# Fitting a helical minibinder to a cyanobacterial protein

How does a binder cover a greasy surface without stranding the polar groups scattered through it? The site considered here, on a putative restriction endonuclease domain-containing protein from Cyanophyceae, mixes hydrophobic side chains with exposed backbone and charges of both signs. Covering nonpolar surface is generally favorable, but a polar group that loses its water needs a new partner.

The target sequence: MTATLPIAHFSITDYHRMIEAGIIGDRRIELINGLLVEMSPEGVEHTYFEENLAKQLEKALAGKAYVRENKPITLADSEPEPDIAVVKLPRSQYLQHHPFAEHILLVVEVAKSSLPYDRTIKKELYAQANIPEYWLVDLQNRRVMVWRSPQGKTYQTELECNLADLLSMAAFPKLSITVASIFAD

The starting binder, 65 residues long: GLSPEEARAQALPIIRSNQFGFRLALKGGSDEIMSLIMRKVQVFVDEGNEVAREALARMRRLRAQ

Computed backbone of the complex, before any changes:
């Protein structure tokens, strides 16, 4: 008989109890598939280019969606803090809870050293949660990987956007940014 | 089914996560969260997992200090 492990994993309720007890502090911790994971500090390139993209998305999406930076989203067995999450309006609903998968239009991770993790574990996590679109901003190769149409643990559509390409969300196909602008300066 | 070695390998990350959470609760002075975590690990101990038994024993020793 194979042991089931659901009780030994931390639930979302357990994780919120830890936060309320103040034991997480200012550590960069996420709950991923019921496990506590401590994230590495962000480097200067990560911080700079993440901010570039967030500002451009905020400008492009003004009045149409809410752009969140480094804030939790609540999934079935996970509460990651993606670099960017674009979520549905009105913003006031997020006084009651962090965004759930049905509120999320796009998740973005900006990666250099975390590229293997963000390309595998995080992609699988977001697909399983039915998050409709996932972008991985690859600082090493100066490109954006785009995944859409989640089904199970995979995305059915994969695109690679290079510096010469335009990048747009499936939810707002008429609003685009240039990939080159993400990596400006 | 899983071999004993494979089952132990699957449980190890979960036990390590519980140990990490326990250390946070200990440092933060939360008896409530320490007890919650020890109960979760006890489930593995009750199923005969030797890694969990050692982890729980260590938690008890740390809490007693």
């Amino acid at each position: 008989m194979t042991a089931t492990l659901p009780i030994a994993h931390f639930s979302i309720t357990d994780y919120h109890r830890m936060i309320e007890a103040g034991i997480i502090g200012d550590r960069r911790i996420e709950l991923i598939n019921g496990l506590l994971v401590e994230m590495s500090p962000e480097g200067v390139e990560h911080t700079y280019f993440e901010e570039n993209l967030a500002k451009q998305l905020e400008k492009a999406l003004a009045g149409k969606a809410y752009v969140r930076e480094n804030k939790p989203i609540t999934l079935a067995d996970s509460e990651p803090e993606p670099d960017i999450a674009v979520v549905k309006l009105p913003r006031s609903q997020y006084l009651q809870h962090h965004p759930f998968a049905e509120h999320i239009l796009l998740v973005v991770e900006v990666a250099k050293s975390s590229l293997p993790y963000d390309r595998t574990i995080k992609k699988e996590l977001y697909a399983q949660a039915n998050i409709p679109e996932y972008w991985l901003v690859d600082l090493q190769n100066r490109r954006v990987m785009v995944w859409r149409s989640p089904q199970g643990k995979t995305y059915q559509t994969e695109l690679e956007c290079n510096l010469a390409d335009l990048l747009s969300m499936a939810a707002f196909p008429k609003l685009s940014i240039t990939v080159a602008s993400i990596f400006a300066d | 089914g899983l071999s004993p070695e494979e089952a132990r390998a699957q449980a190890l990350p979960i036990i390590r996560s519980n140990q990490f959470g326990f250390r946070l609760a200990l440092k933060g002075g939360s008896d409530e969260i320490m007890s919650l975590i020890m109960r979760k690990v006890q489930v593995f101990v009750d199923e005969g997992n030797e890694v969990a038994r050692e982890a729980l024993a260590r938690m008890r020793r740390l809490r007693a200090q």

The binder's first helix lies against target residues including L5, A8, I23, I29, L35 and L36. Its second meets the loop from I7 to F10 and the helix carrying D14, R17 and M18. All structures and binding changes here come from computation, with nothing measured in the lab. Edits always name binder residues, and each design is built on and compared with the running best, initially the starting binder.

## Design 1: K40L/F44M

On helix 2, K40 hydrogen-bonds to the backbone of target I7 and H9, rests against A8 and F10, and forms a salt bridge with D14. F44 covers target L5 and A8. Computed binding goes down sharply, and no reliable bound arrangement emerges. Leucine cannot supply lysine's polar bonds, a plausible cause, although losing the aromatic ring at 44 may also matter.

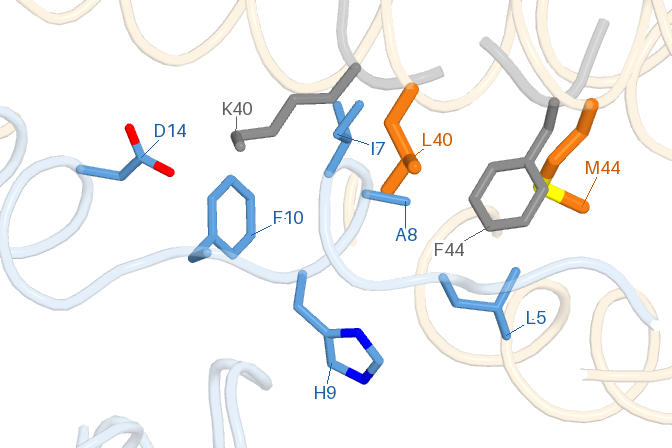
K40L/F44M is overlaid on the earlier pose near target L5, A8, F10 and D14, with old side chains gray, new ones orange and target residues blue. In every panel, a dashed line is a polar contact in that particular model; the text follows the consensus of the predictions, so the two can differ.

## Design 2: A11F/E47D

Neither A11 on helix 1 nor E47 on helix 2 has a steady target contact. Predicted binding is essentially unchanged, and the running best stays. F11 finds no lasting partner and D47 only grazes target T4, so both positions seem peripheral.

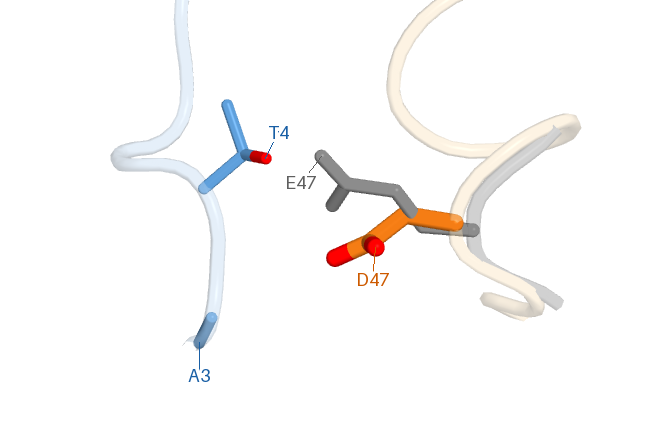
E47D is shown with target A3 and T4.

## Design 3: K27A/R58E

Binder K27, on helix 1, sits near another positive charge, target R27, while R58 on helix 3 has no stable contact. Predicted binding is stronger, making this the running best. Neither new residue engages the target. Relief of charge repulsion is a reasonable explanation, but both edits make the binder less positive and their effects cannot be separated.

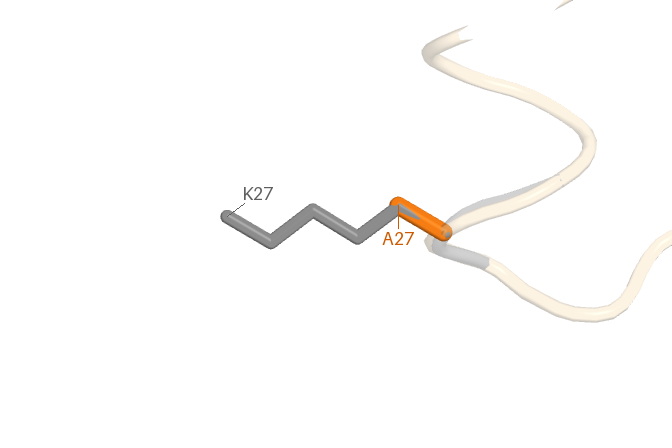
K27A is shown, with no target residue close enough to draw.

## Design 4: I14L/L24A

On helix 1, I14 nestles against target L5, A8, H9 and L35, and L24 against I23, R27 and I29. The result is a large predicted loss, with the binder's placement uncertain. Leucine branches differently from isoleucine, and alanine has little reach, so either edit could loosen the hydrophobic fit.

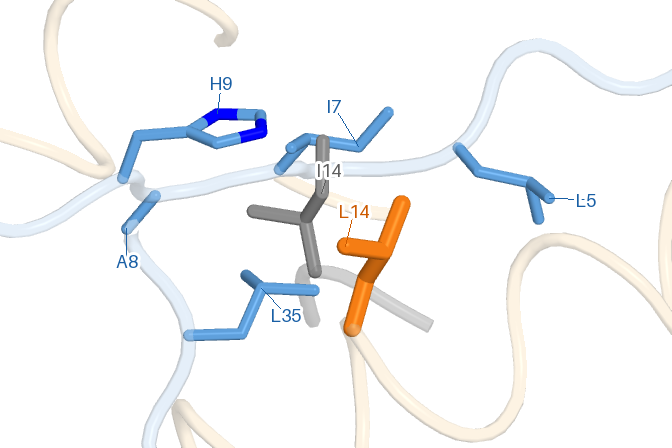
I14L is shown among target L5, I7, A8, H9 and L35.

## Design 5: K40I

Only K40 changes, the lysine linking the target's I7 and H9 backbone to D14. This design is predicted to bind far more weakly and has no dependable docked structure. The loss belongs to position 40. Isoleucine offers nonpolar surface but presumably leaves the backbone carbonyls and the aspartate without their partner.

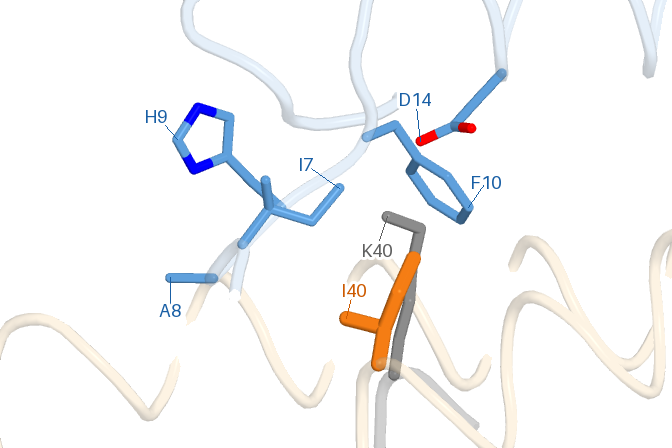
K40I is shown beside target I7 to F10 and D14.

## Design 6: I37L/K40L

I37 leans on target F10, one helical turn from K40 and its bonds to the loop and D14. Computed binding drops steeply, leaving no trustworthy pose. Removing the lysine's amino group could account for this, so little can be concluded about leucine at 37.

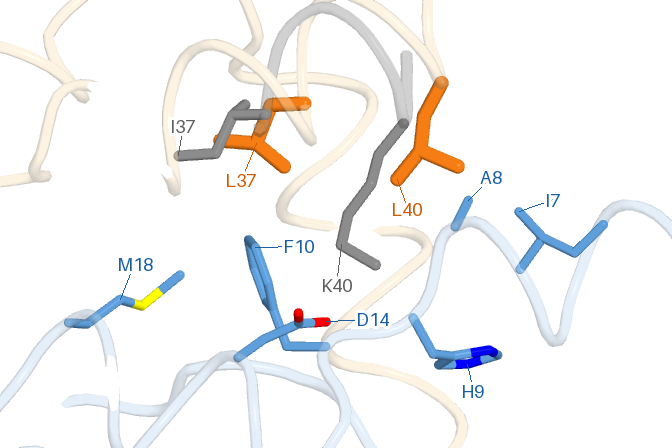
I37L/K40L is overlaid on the earlier pose near target F10, D14 and M18.

## Design 7: L24G

L24, which meets target I23, R27 and I29, loses its side chain. Predicted binding is much weaker, and the complex is poorly defined. Together with design 4, this suggests that the patch needs a sizeable hydrophobic group. Glycine may also destabilize the helix.

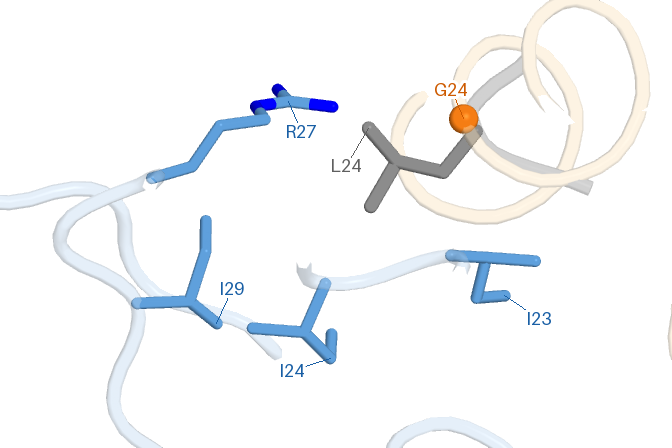
L24G is shown with target I23, I24, R27 and I29.

## Design 8: K40G

Glycine replaces the lysine that reaches the target's I7 to F10 loop and D14. A large predicted loss follows. G40 merely brushes A8, with the hydrogen bonds and salt bridge gone. Since glycine adds no bulk, crowding cannot be the general explanation at this position, and the lysine's own interactions probably matter.

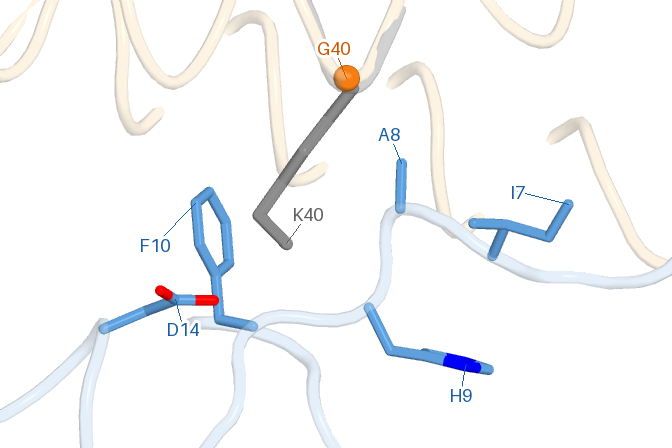
K40G is shown next to target I7 to F10 and D14.

## Design 9: S30I/K40Q

S30, in a binder loop, lightly touches target A21 and I23, while K40 bonds to the target backbone and D14. Computed binding goes down a long way, and the binder finds no convincing position. Glutamine can donate hydrogen bonds but is shorter than lysine and uncharged. Polarity alone may be insufficient, though S30I clouds the comparison.

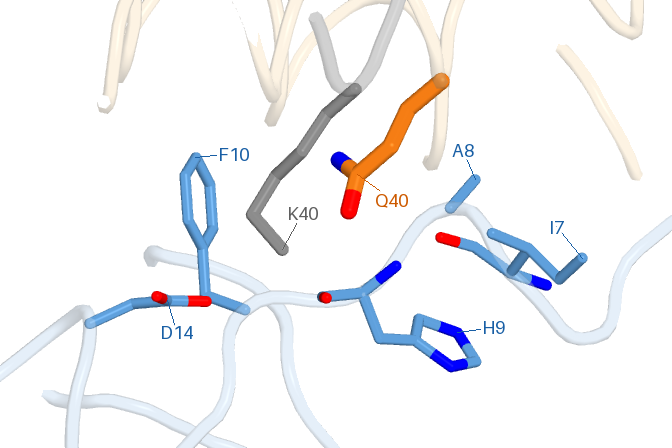
K40Q is shown with target I7, H9, F10 and D14.

## Design 10: S17N

S17 on helix 1 lies against target L35 and hydrogen-bonds to the backbone of L36. The design is predicted to bind more tightly and becomes the running best, now carrying K27A/R58E/S17N. N17 keeps both interactions and also presses against L36. The larger side chain apparently fills more space along this strand while still satisfying its backbone.

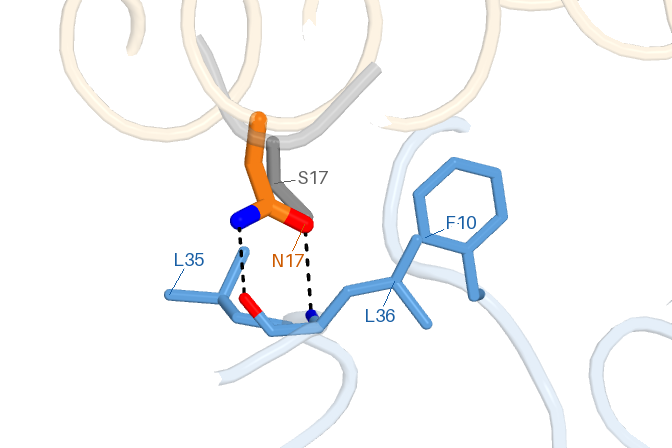
S17N is shown with target F10, L35 and L36.

## Design 11: N18L/L62K

N18 hydrogen-bonds to the backbone of target A8 and contacts F10, whereas L62 on helix 3 has no steady partner on the target. Computed binding goes up, and both edits join the running best. L18 gives up the hydrogen bond but stays against F10, and K62 makes no lasting contact. Leucine may suit the aromatic ring better than an amide does, but the contacts do not settle which edit is responsible.

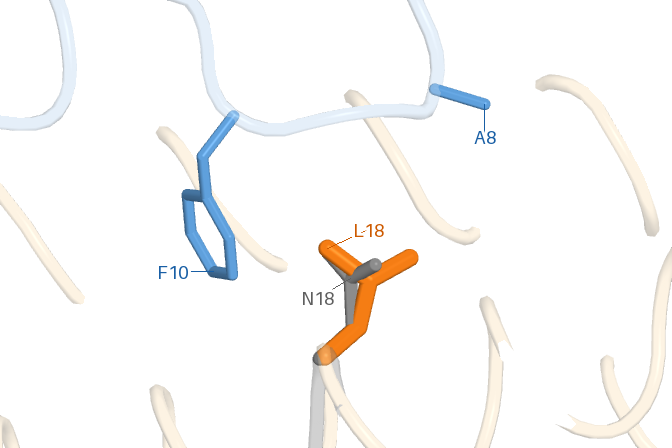
N18L is shown with target A8 and F10.

## Design 12: A25V/K40R

A25 on helix 1 just reaches target I23. K40 retains its hydrogen bonds and salt bridge, and now also lies against target H9. Predicted binding is far weaker, with no well-supported complex. Arginine preserves the charge, but its broad, flat end may not fit where lysine's compact amino group does. Valine at 25 could also contribute.

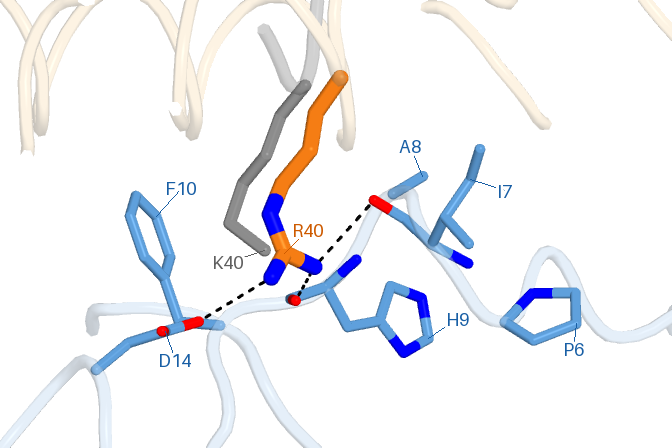
K40R is shown beside target P6 to F10 and D14.

## Design 13: A25R/K40G

The edits replace A25, at the edge of target I23, and K40, between the target's loop and D14. The predicted loss is large, and the binding geometry is unresolved. K40G was already very costly alone. Arginine at 25 does not rescue it, and its own effect is unknown.

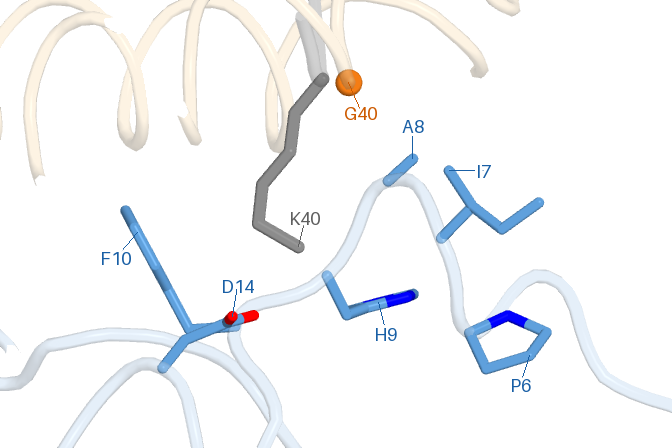
K40G is overlaid on the earlier pose near target P6 to F10 and D14.

## Design 14: K40E/F44L

K40 pairs with target D14 and the loop backbone, while F44 shields L5 and A8. Computed binding falls heavily, without a credible docked position. Glutamate would face a like charge and cannot donate hydrogen bonds to the carbonyls. That likely cost obscures any effect of the smaller residue at 44.

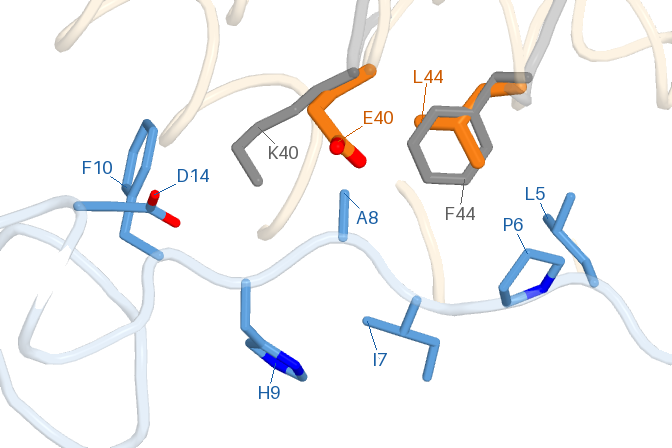
K40E/F44L is shown with target L5, A8, H9 and D14.

## Design 15: G21Q/K40F

G21 on helix 1 skims target F10, M18, I23 and L36, and K40 holds its polar bonds beside F10. This pair is predicted to bind much more weakly, and no clear pose is found. Phenylalanine cannot replace those bonds, and glutamine may crowd the tight space at 21. Either could be enough.

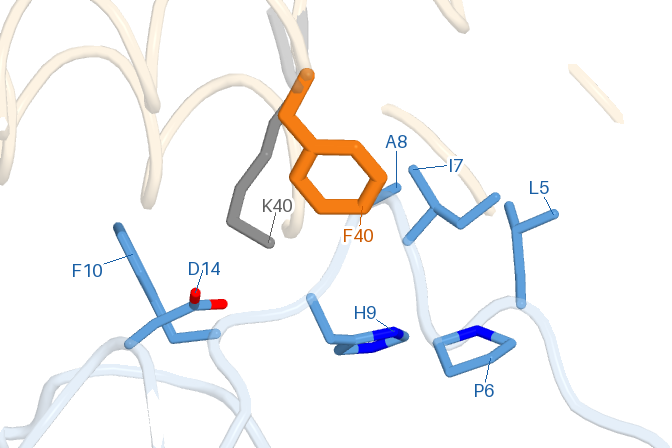
K40F is overlaid on the earlier pose near target I7, H9, F10 and D14.

## Design 16: I33K/L36Y

On helix 2, I33 sits against target R17, M18 and I23, and binder L36 against target D14. Predicted binding is much weaker, with the placement again in doubt. Lysine would bring a positive charge to a partly greasy patch beside an arginine, and tyrosine needs more room than leucine. Their contributions are not separated.

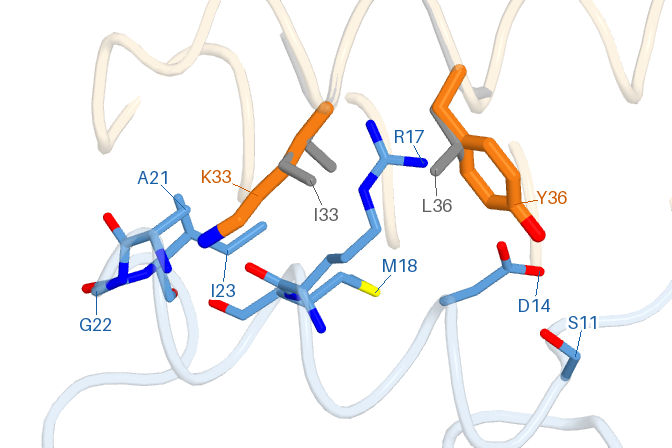
I33K/L36Y is shown with target D14, R17, M18 and I23.

## What this target wants from a binder

The overall best is design 11, carrying S17N/N18L/K27A/R58E/L62K. Its predicted binding is much stronger than that of the starting binder, and its interface is modelled with confidence.

Its sequence: GLSPEEARAQALPIIRNLQFGFRLALAGGSDEIMSLIMRKVQVFVDEGNEVAREALAEMRRKRAQ

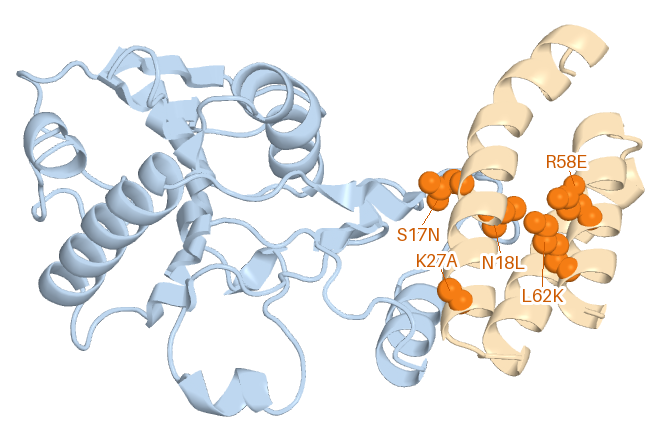
The final complex has the target in pale blue, the binder in pale orange and side chains that differ from the start as orange spheres.

Above all, the predictions favor lysine at binder position 40, where its carbon chain lies along the target's loop and its amino group serves the I7 and H9 backbone and D14. Every design replacing it suffers a large predicted loss, although only isoleucine and glycine are tested alone.

Around it, the favored binder keeps hydrophobic side chains: I14 and F44 by target A8, L18 and I37 on F10, F20 on I29 and L36, L24 by R27, and I33 on M18 and I23. Of these, only L24 has support from a single edit. Asparagine is favored over serine at 17, combining a backbone hydrogen bond with closer packing. At the rim, binder L36 rests on target D14, and the unedited E32 forms a salt bridge with target R17 in the final model.

The predictions argue against replacing K40 or shrinking L24. More tentatively, because the evidence comes from paired edits, they disfavor positive charge at binder position 27, near target R27, and at 33, near target R17.